User: The target is the protein transport protein SEC23 from Sclerodermatineae, possibly just one domain of it.

Target sequence: MPLLGTKSSPELFQGDCSQVRTFLDHYDQLCTFHNVTSDQEMVTSILQYCNTRVREIIEGMPHFHTPDWVRLKASLLCYFDADIFDERFFERDLKSLVL

The binder is a nanobody, numbered sequentially along its chain.

Starting sequence: QVQLVESGGGLVQAGGSLRLSCAASGFTLSGNIAYWYRQAPGKEREWVAAIIRRGGLIRYADSVKGRFTISRDNAKNTVYLQMNSLKPEDTAVYYCNVLEDLPGDRTGTYWGQGTQVTVSA

Folding the sequences together gives this model.
């Protein structure tokens, strides 16, 4: 996976709702290109491209602790851009995210 | 000046053990995320292990789980990688990487120079 600030890296994600989809799509493409397919690696390595606030939010999500990239990605879309997405992925309440 | 310095690499026979150290200076490791990566000749750098915040969450790549242990000694400002049951495929340069939380929601990203580990058959 590319180092932050290098030519191939995603830009640092700071929680901007207008950028969350672009960031996640870029991260998915990098994981595919570099053959990173393990949920454990995908949910762990994304932290290096996030600022402190976003990392704390991710670390509070259930699918970070029980690694599941597809569901973690859905949680991030829901948290940062609540208007956009497939309601099948809205399975958690805010209490679960805080815990 | 901020530095990460890896040490403890060397030549070892398969089945042997090594302990790598990553000593931080110019900032405090406590509460920060630390990673170990490795890069074998002709291969891409791959993730090995992570210690996320004050040792609350530790993660390993599947290829090293059960053989390697990441730890942190905050008093010595150092992250360790204990490597047991070493295999020739563990041969690589090992890198320490730390994400420092800075004021104003900023992140410092630091890399060490690497330490060579060579595992002979």
């Amino acid at each position: 996976m590319p180092l932050l600030g290098t030519k191939s890296s995603p830009e640092l994600f700071q929680g901007d709702c207008s950028q969350v989809r672009t960031f996640l799509d870029h991260y998915d493409q990098l994981c595919t290109f570099h053959n990173v397919t393990s949920d454990q690696e995908m949910v762990t390595s994304i932290l290096q491209y996030c600022n402190t606030r976003v990392r704390e939010i991710i670390e509070g999500m259930p699918h970070f602790h029980t690694p599941d990239w597809v569901r973690l990605k859905a949680s991030l879309l829901c948290y940062f851009d609540a208007d956009i997405f497939d309601e099948r992925f809205f399975e958690r309440d805010l209490k679960s995210l805080v815990l | 000046q901020v530095q990460l310095v890896e040490s403890g690499g060397g030549l070892v026979q398969a089945g042997g053990s090594l302990r790598l150290s990553c000593a931080a200076s110019g900032f405090t490791l406590s509460g920060n995320i630390a990673y170990w990566y490795r890069q074998a000749p002709g291969k891409e750098r791959e993730w090995v292990a992570a210690i996320i915040r004050r040792g609350g969450l530790i993660r390993y790549a599947d290829s090293v789980k059960g053989r390697f242990t990441i730890s942190r000694d905050n008093a010595k400002n150092t992250v360790y990688l204990q490597m047991n049951s070493l295999k020739p495929e563990d041969t690589a340069v090992y890198y320490c990487n730390v994400l420092e939380d800075l004021p104003g929601d900023r992140t410092g990203t630091y890399w060490g120079q690497g330490t060579q580990v060579t595992v002979s058959a």

Where does it sit?

Reply: It sits on a largely helical surface running from the target's Gln40 to His65, and also reaches His34 and the N-terminus. All structures and outcomes here come from computational prediction, so real binding may differ. Each candidate is compared with the reference, the best design so far, beginning with the starting sequence.

User: The binder's Ile52, in CDR2, rests against the target's Glu59 and Phe64. Is I52E predicted to improve, impair or maintain binding?

Reply: It is predicted to impair it, and the candidate has no reliable pose. Glutamate probably removes a nonpolar contact with the target's Phe64 while bringing negative charge near Glu59.

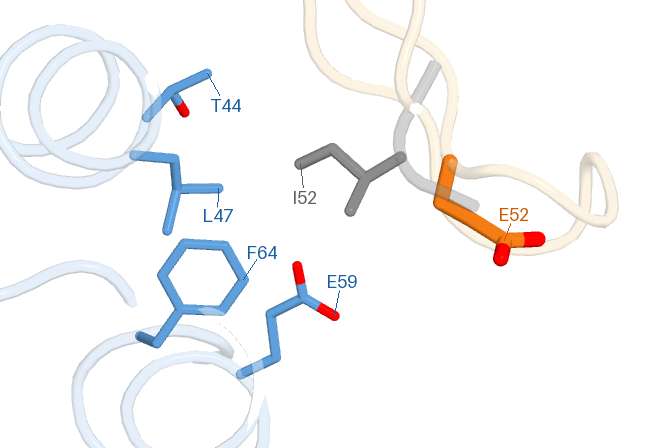
I52E overlaid on the reference pose near the target's Glu59 and Phe64, with the old side chain gray, the new one orange and target residues blue. In every panel, a dashed line is a polar contact in that particular model; a bond that most other predictions lack is treated as absent in the text.

User: The binder's Arg53, in CDR2, forms a salt bridge with the target's Glu59, close to the like charge of Arg55. The binder's Thr107, in CDR3, hydrogen-bonds to that Arg55. Is R53K/T107I enhancing, neutral or detrimental?

Reply: Detrimental, by prediction, with no clear placement. Lysine keeps the charge but changes its geometry, and isoleucine lacks threonine's hydroxyl. Either could be responsible.

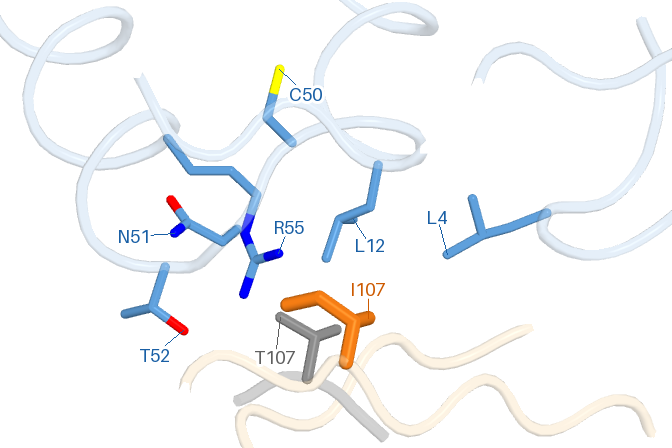
T107I overlaid on the reference pose near the target's Thr52 and Arg55.

User: The binder's Arg59, in CDR2, lies against the target's Gln40 and hydrogen-bonds to Thr44 and the Phe64 backbone. The binder's Asp105, in CDR3, leans on the target's Arg53. Is binding lost with R59P/D105N?

Reply: Yes, predicted binding declines, and the pose is uncertain. Proline cannot make arginine's hydrogen bonds and may distort the strand, while asparagine removes a potentially helpful charge.

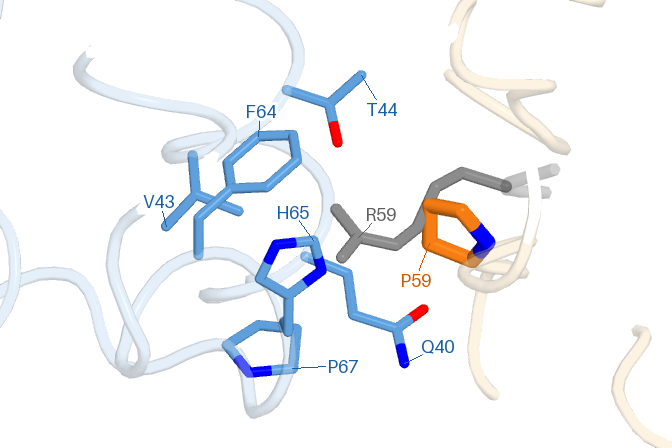
R59P with the target's Gln40, Thr44 and Phe64.

User: The binder's Ile33, in CDR1, contacts the target's Leu47. With I33T, would the complex be more or less stable?

Reply: More stable, as modelled, so this becomes the reference. The binder's Thr33 only grazes the target's Glu59, but its Asp105 gains a backbone-to-backbone hydrogen bond with the target's Thr52. The smaller side chain may let CDR3 settle differently.

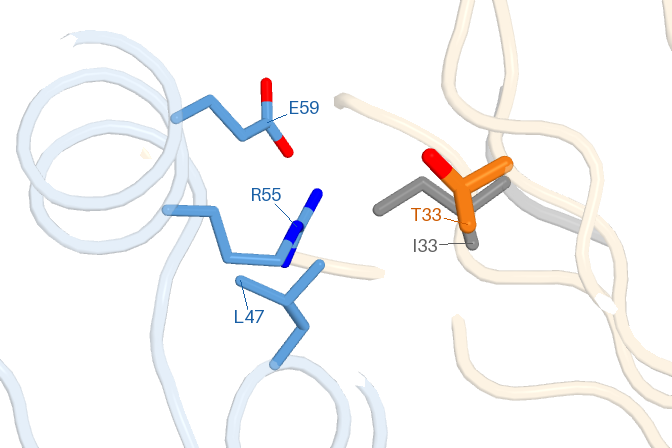
I33T with the target's Leu47, Arg55 and Glu59.

User: So the binder's Asp105 now meets both Thr52 and Arg53 of the target. Is binding gained or reduced with D105Y?

Reply: Greatly reduced, the prediction says, with no dependable pose. A bulky, neutral ring may suit the target's positive Arg53 less well than a small acid does.

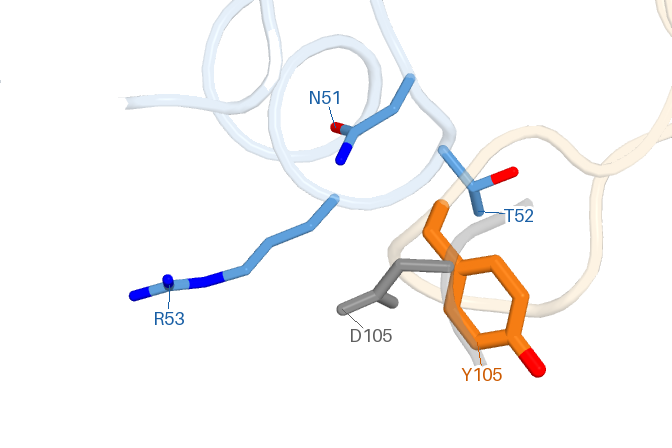
D105Y overlaid on the reference pose near the target's Asn51, Thr52 and Arg53.

User: Does D105A, at that same contact, make this a better binder?

Reply: No, it is predicted to be much worse, and its placement is unclear. Since both small and large replacements fare badly, bulk alone is an unlikely explanation. Aspartate's carboxylate probably matters, through attraction to the target's Arg53 or by shaping the loop.

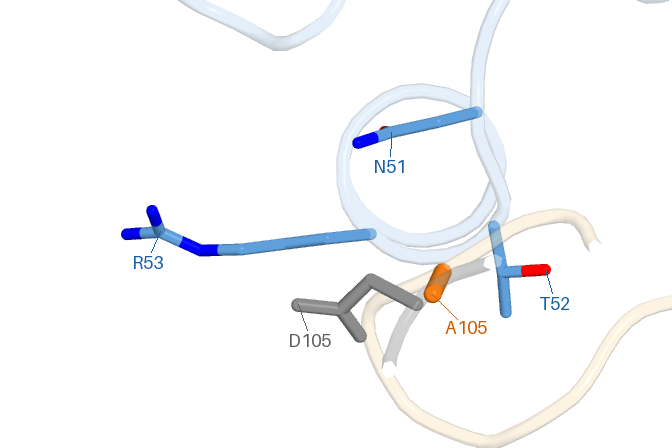
D105A overlaid on the reference pose near the target's Asn51, Thr52 and Arg53.

User: The binder's Glu100, in CDR3, only brushes the target's Arg55. What is your estimate for E100L?

Reply: It is expected to impair binding severely, leaving no trustworthy pose. Such a light contact does not explain the drop, though the acid might support the loop or attract the target's Arg55 from a distance.

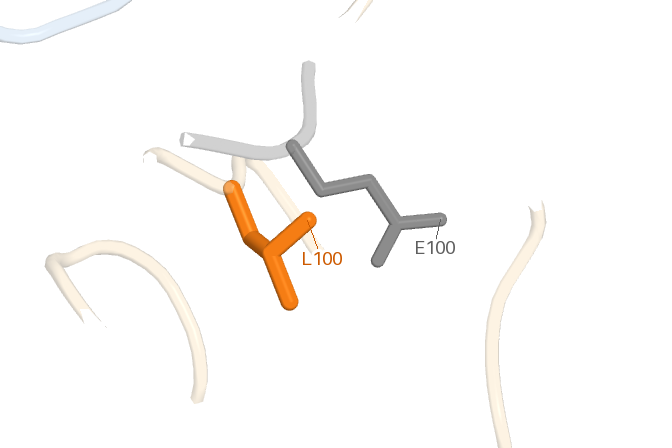
E100L, with no target residue close enough to be drawn.

User: The binder's Arg53 pairs with the target's Glu59, and the backbone of its CDR3 Arg106 hydrogen-bonds to the target's Thr52. How would you classify R53F/R106K?

Reply: Strongly detrimental to predicted affinity, with the pose unresolved. Phenylalanine cannot form the salt bridge, whereas lysine could keep a backbone bond. That casts suspicion on R53F, though neither mutation is tested alone.

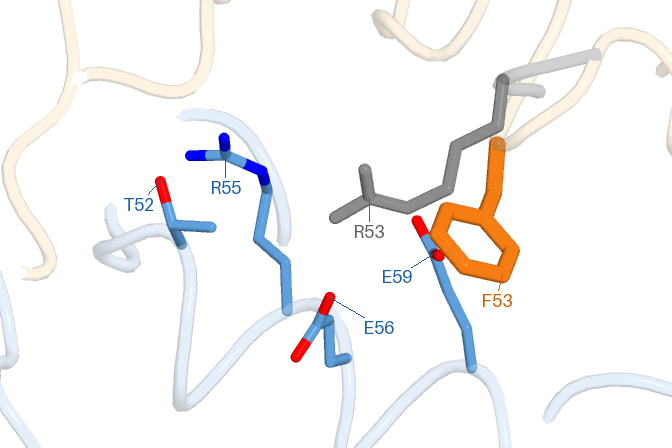
R53F with the target's Arg55, Glu56 and Glu59.

User: Alongside that salt bridge from the binder's Arg53, its Arg59 now bonds to the target's Thr44 and the backbones of Phe64 and His65. Is binding lost with R53H/R59S?

Reply: Yes, computed binding falls steeply, and no convincing pose emerges. Histidine is mostly uncharged and serine has little reach, so both sets of contacts may suffer.

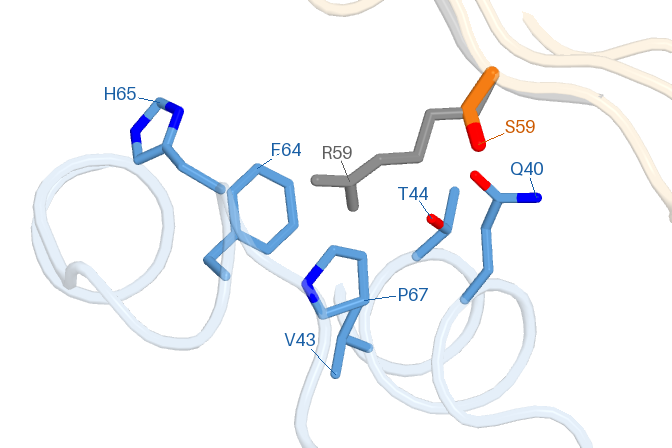
R59S overlaid on the reference pose near the target's Thr44, Phe64 and His65.

User: In CDR3, the binder's Leu99 nestles against the target's Leu47, Gln48 and Arg55, while its Glu100 skims Arg55. Would L99T/E100W make the complex more or less stable?

Reply: Far less stable, according to the prediction, and without a clear pose. Threonine may underfill leucine's space, and tryptophan removes the same acid that E100L does.

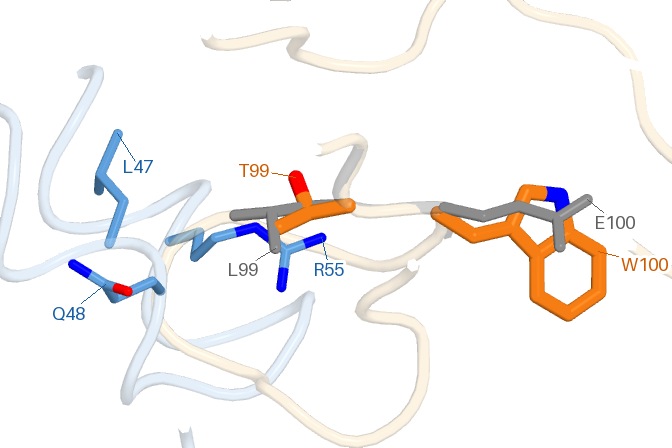
L99T/E100W overlaid on the reference pose near the target's Leu47, Gln48 and Arg55.

User: The binder's Tyr35, in CDR1, lies on the target's Thr44 and hydrogen-bonds to its backbone. The binder's Ala50, in CDR2, just reaches that threonine. Is binding gained or reduced with Y35D/A50G?

Reply: It is expected to be sharply reduced, with no reliable placement. Both side chains shrink, plausibly leaving a gap over the target's Thr44, and aspartate is probably too short for tyrosine's bond.

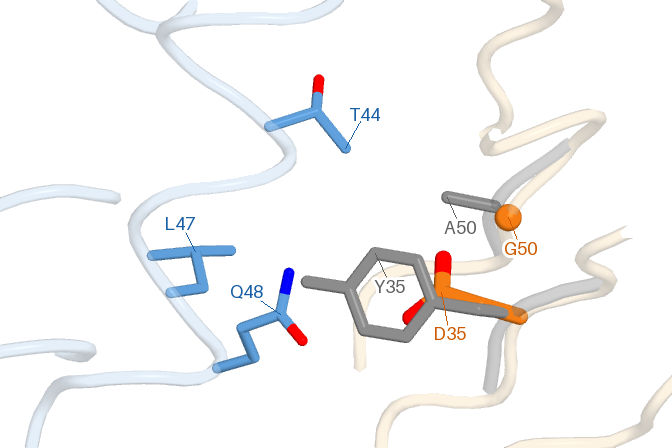
Y35D/A50G overlaid on the reference pose near the target's Thr44, Leu47 and Gln48.

User: The binder's Thr33 lightly touches the target's Glu59, and its CDR3 Thr109 lightly touches the target's Leu4. Does T33D/T109S make a better binder?

Reply: No, a much worse one in the prediction, with an uncertain pose. Aspartate could repel the target's Glu59, although serine's contribution cannot be separated out.

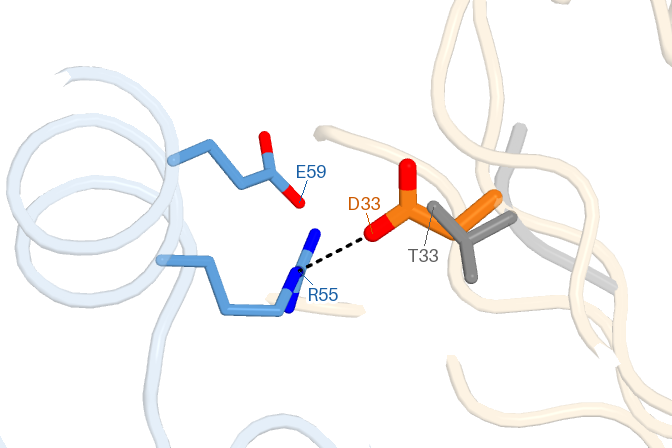
T33D with the target's Arg55 and Glu59.

User: The binder's Leu29, in CDR1, has no consistent target contact, and its Thr109 grazes the target's Leu4. Is L29V/T109N expected to improve, impair or maintain binding?

Reply: It is predicted to improve binding, and both mutations enter the reference. The binder's Val29 still makes no lasting contact, while its Asn109 brushes the target's Leu4 and Gln48. The binder's Tyr35 and Tyr37 now also press against that Gln48. A subtle repositioning may explain the gain, but neither mutation can be credited alone.

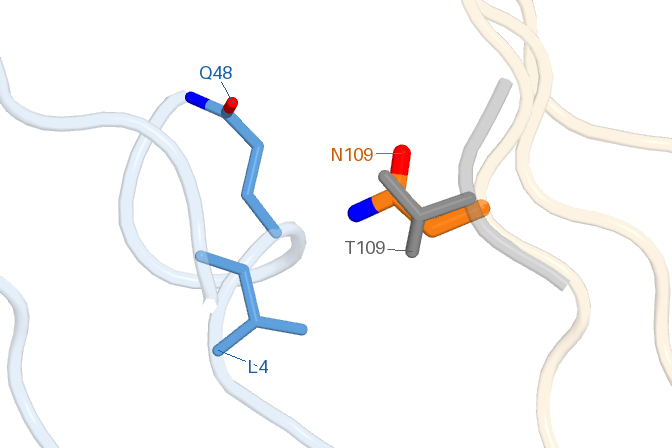
T109N with the target's Leu4 and Gln48.

User: The binder's Thr33 skims the target's Glu59, and its Asp105 meets the target's Thr52 and Arg53. Is T33S/D105G enhancing, neutral or detrimental?

Reply: Highly detrimental, as computed, and the pose is unclear. Glycine removes the carboxylate and may loosen CDR3, consistent with the other replacements there. Serine's effect remains unknown.

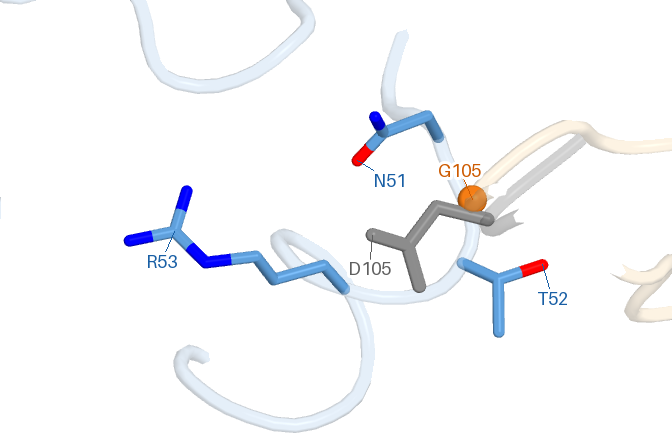
D105G overlaid on the reference pose near the target's Asn51, Thr52 and Arg53.

User: The binder's Ala50 just reaches the target's Thr44, and its Arg59 spans Gln40, Thr44, Phe64 and His65 on the target. Is binding lost with A50T/R59T?

Reply: Yes, predicted binding drops heavily, with no dependable pose. Threonine probably cannot cover arginine's span, and may also crowd the binder's position 50.

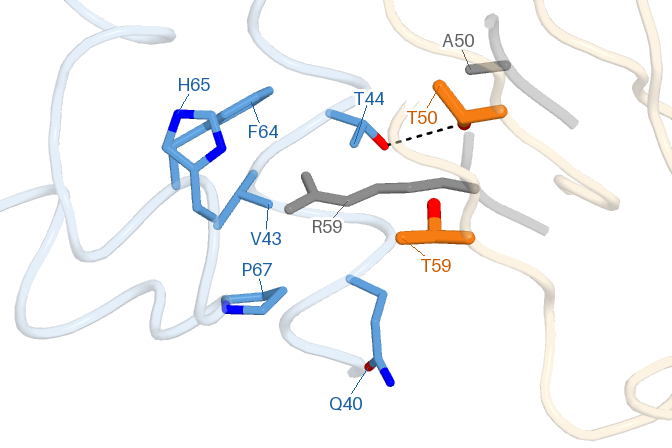
A50T/R59T with the target's Gln40, Thr44, Phe64 and His65.

User: The binder's Asp101, in CDR3, touches and hydrogen-bonds to the target's Thr52 and forms a salt bridge with Arg55, near the acidic Glu56. Would D101E leave the complex more or less stable?

Reply: Much less stable in the model, with no settled placement. The charge is unchanged, so length probably matters. An extra methylene could misalign both bonds or push the acid toward the target's Glu56.

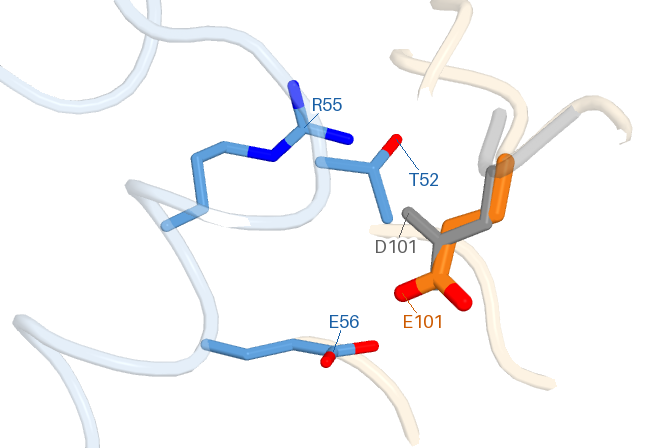
D101E with the target's Thr52, Arg55 and Glu56.

User: The binder's Arg54, in CDR2, has no regular target contact, while its Asp105 meets the target's Thr52 and Arg53. Is binding gained or reduced with R54I/D105G?

Reply: Greatly reduced, by prediction, and no reliable pose appears. D105G has now fared badly with different partners, which points toward the missing aspartate without clearing R54I.

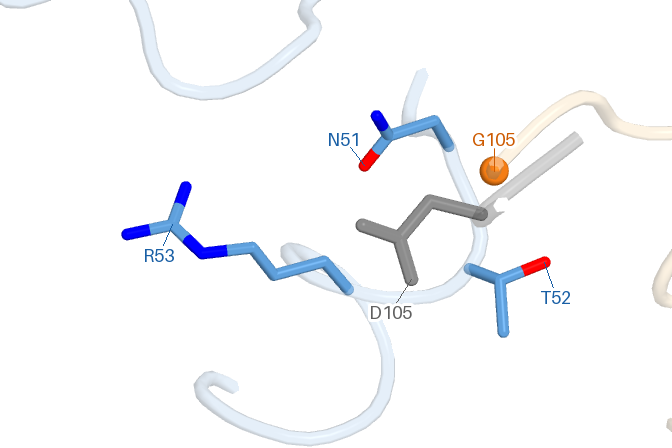
D105G with the target's Asn51, Thr52 and Arg53.

User: In CDR2, the binder's Leu57 rests on the target's Phe64, and its Ile58 has no persistent target contact. Does L57E/I58T make this a better binder?

Reply: Yes, it is predicted to, and both mutations join the reference. The binder's Glu57 hydrogen-bonds to the target's His65, its Asn97 gains a hydrogen bond to the target's Gln48, and its Thr58 still makes no steady contact.

In exchange, the binder's Tyr37 and Glu44 stop packing against the target's Gln48 and His34, respectively, and its Arg59 loses the bond to the target's His65 backbone. The new polar contacts may outweigh these losses, though the credit belongs to the pair.

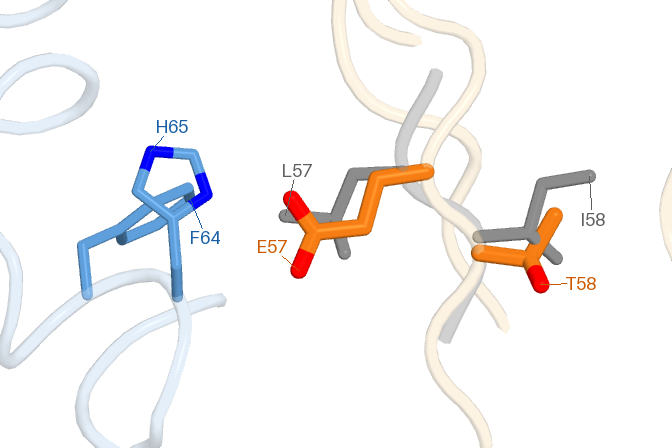
L57E/I58T with the target's Phe64 and His65.

User: The binder's Leu99 sits against the target's Leu47, Gln48 and Arg55, and its Asp105 against Thr52 and Arg53. What is your estimate for L99A/D105P?

Reply: It is predicted to impair binding badly, leaving the pose undetermined. Alanine gives up most of leucine's packing surface, while proline removes the acid and constrains the backbone. Either could do the damage.

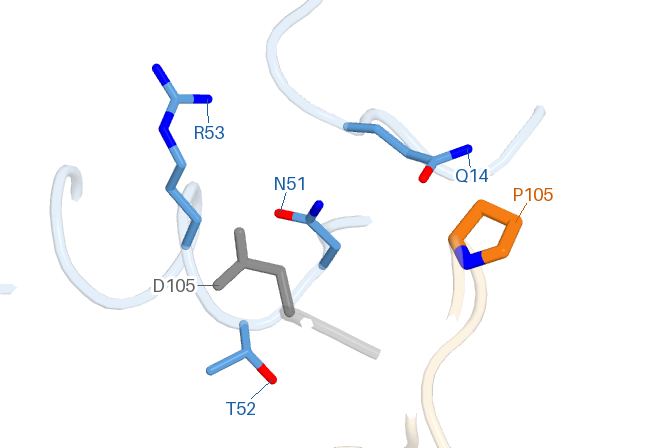
D105P overlaid on the reference pose near the target's Asn51, Thr52 and Arg53.

User: Which design comes out best overall?

Reply: The one carrying L29V/I33T/L57E/I58T/T109N. Its predicted binding is far better than the starting design's, though the modelled interface is only moderately certain.

Final sequence: QVQLVESGGGLVQAGGSLRLSCAASGFTVSGNTAYWYRQAPGKEREWVAAIIRRGGETRYADSVKGRFTISRDNAKNTVYLQMNSLKPEDTAVYYCNVLEDLPGDRTGNYWGQGTQVTVSA

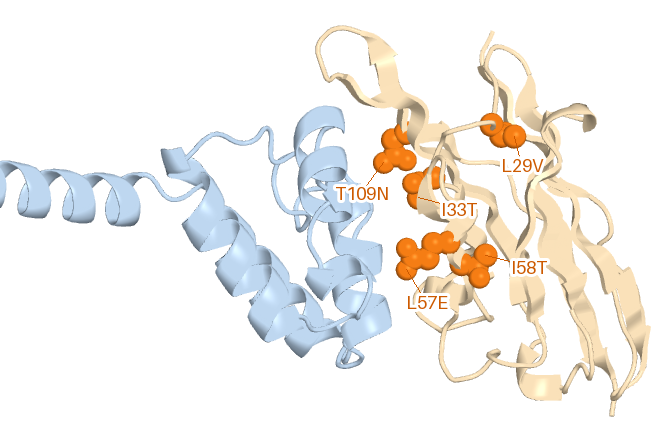
The final complex, with the target pale blue, the binder pale orange and side chains that differ from the start as orange spheres.

User: What does this target want from a binder?

Reply: In CDR3, the predictions favor short acids at 101 and 105, facing the target's Thr52, Arg55 and Arg53, along with Glu100 and the hydrogen-bonding Thr107. They favor nonpolar bulk from the binder's Leu99 over the target's Leu47, and from its Ile52 beside the target's Phe64.

They also favor long, positive side chains in CDR2: the binder's Arg53 for the target's Glu59, and its Arg59 for the target's Thr44 and Phe64 backbone. The binder's Tyr35 and framework Trp47 cover that Thr44 too. Threonine suits binder position 33, and Glu57, introduced together with Thr58, offers a partner to the target's His65.

The predictions argue against acids near the target's Glu59, shrinking the binder's Tyr35, Arg59 or Leu99, and replacing its Asp105, although much of that evidence comes from paired mutations. Even lengthening the binder's Asp101 is disfavored. The predicted gains come from changes around the central contacts that leave those side chains in place.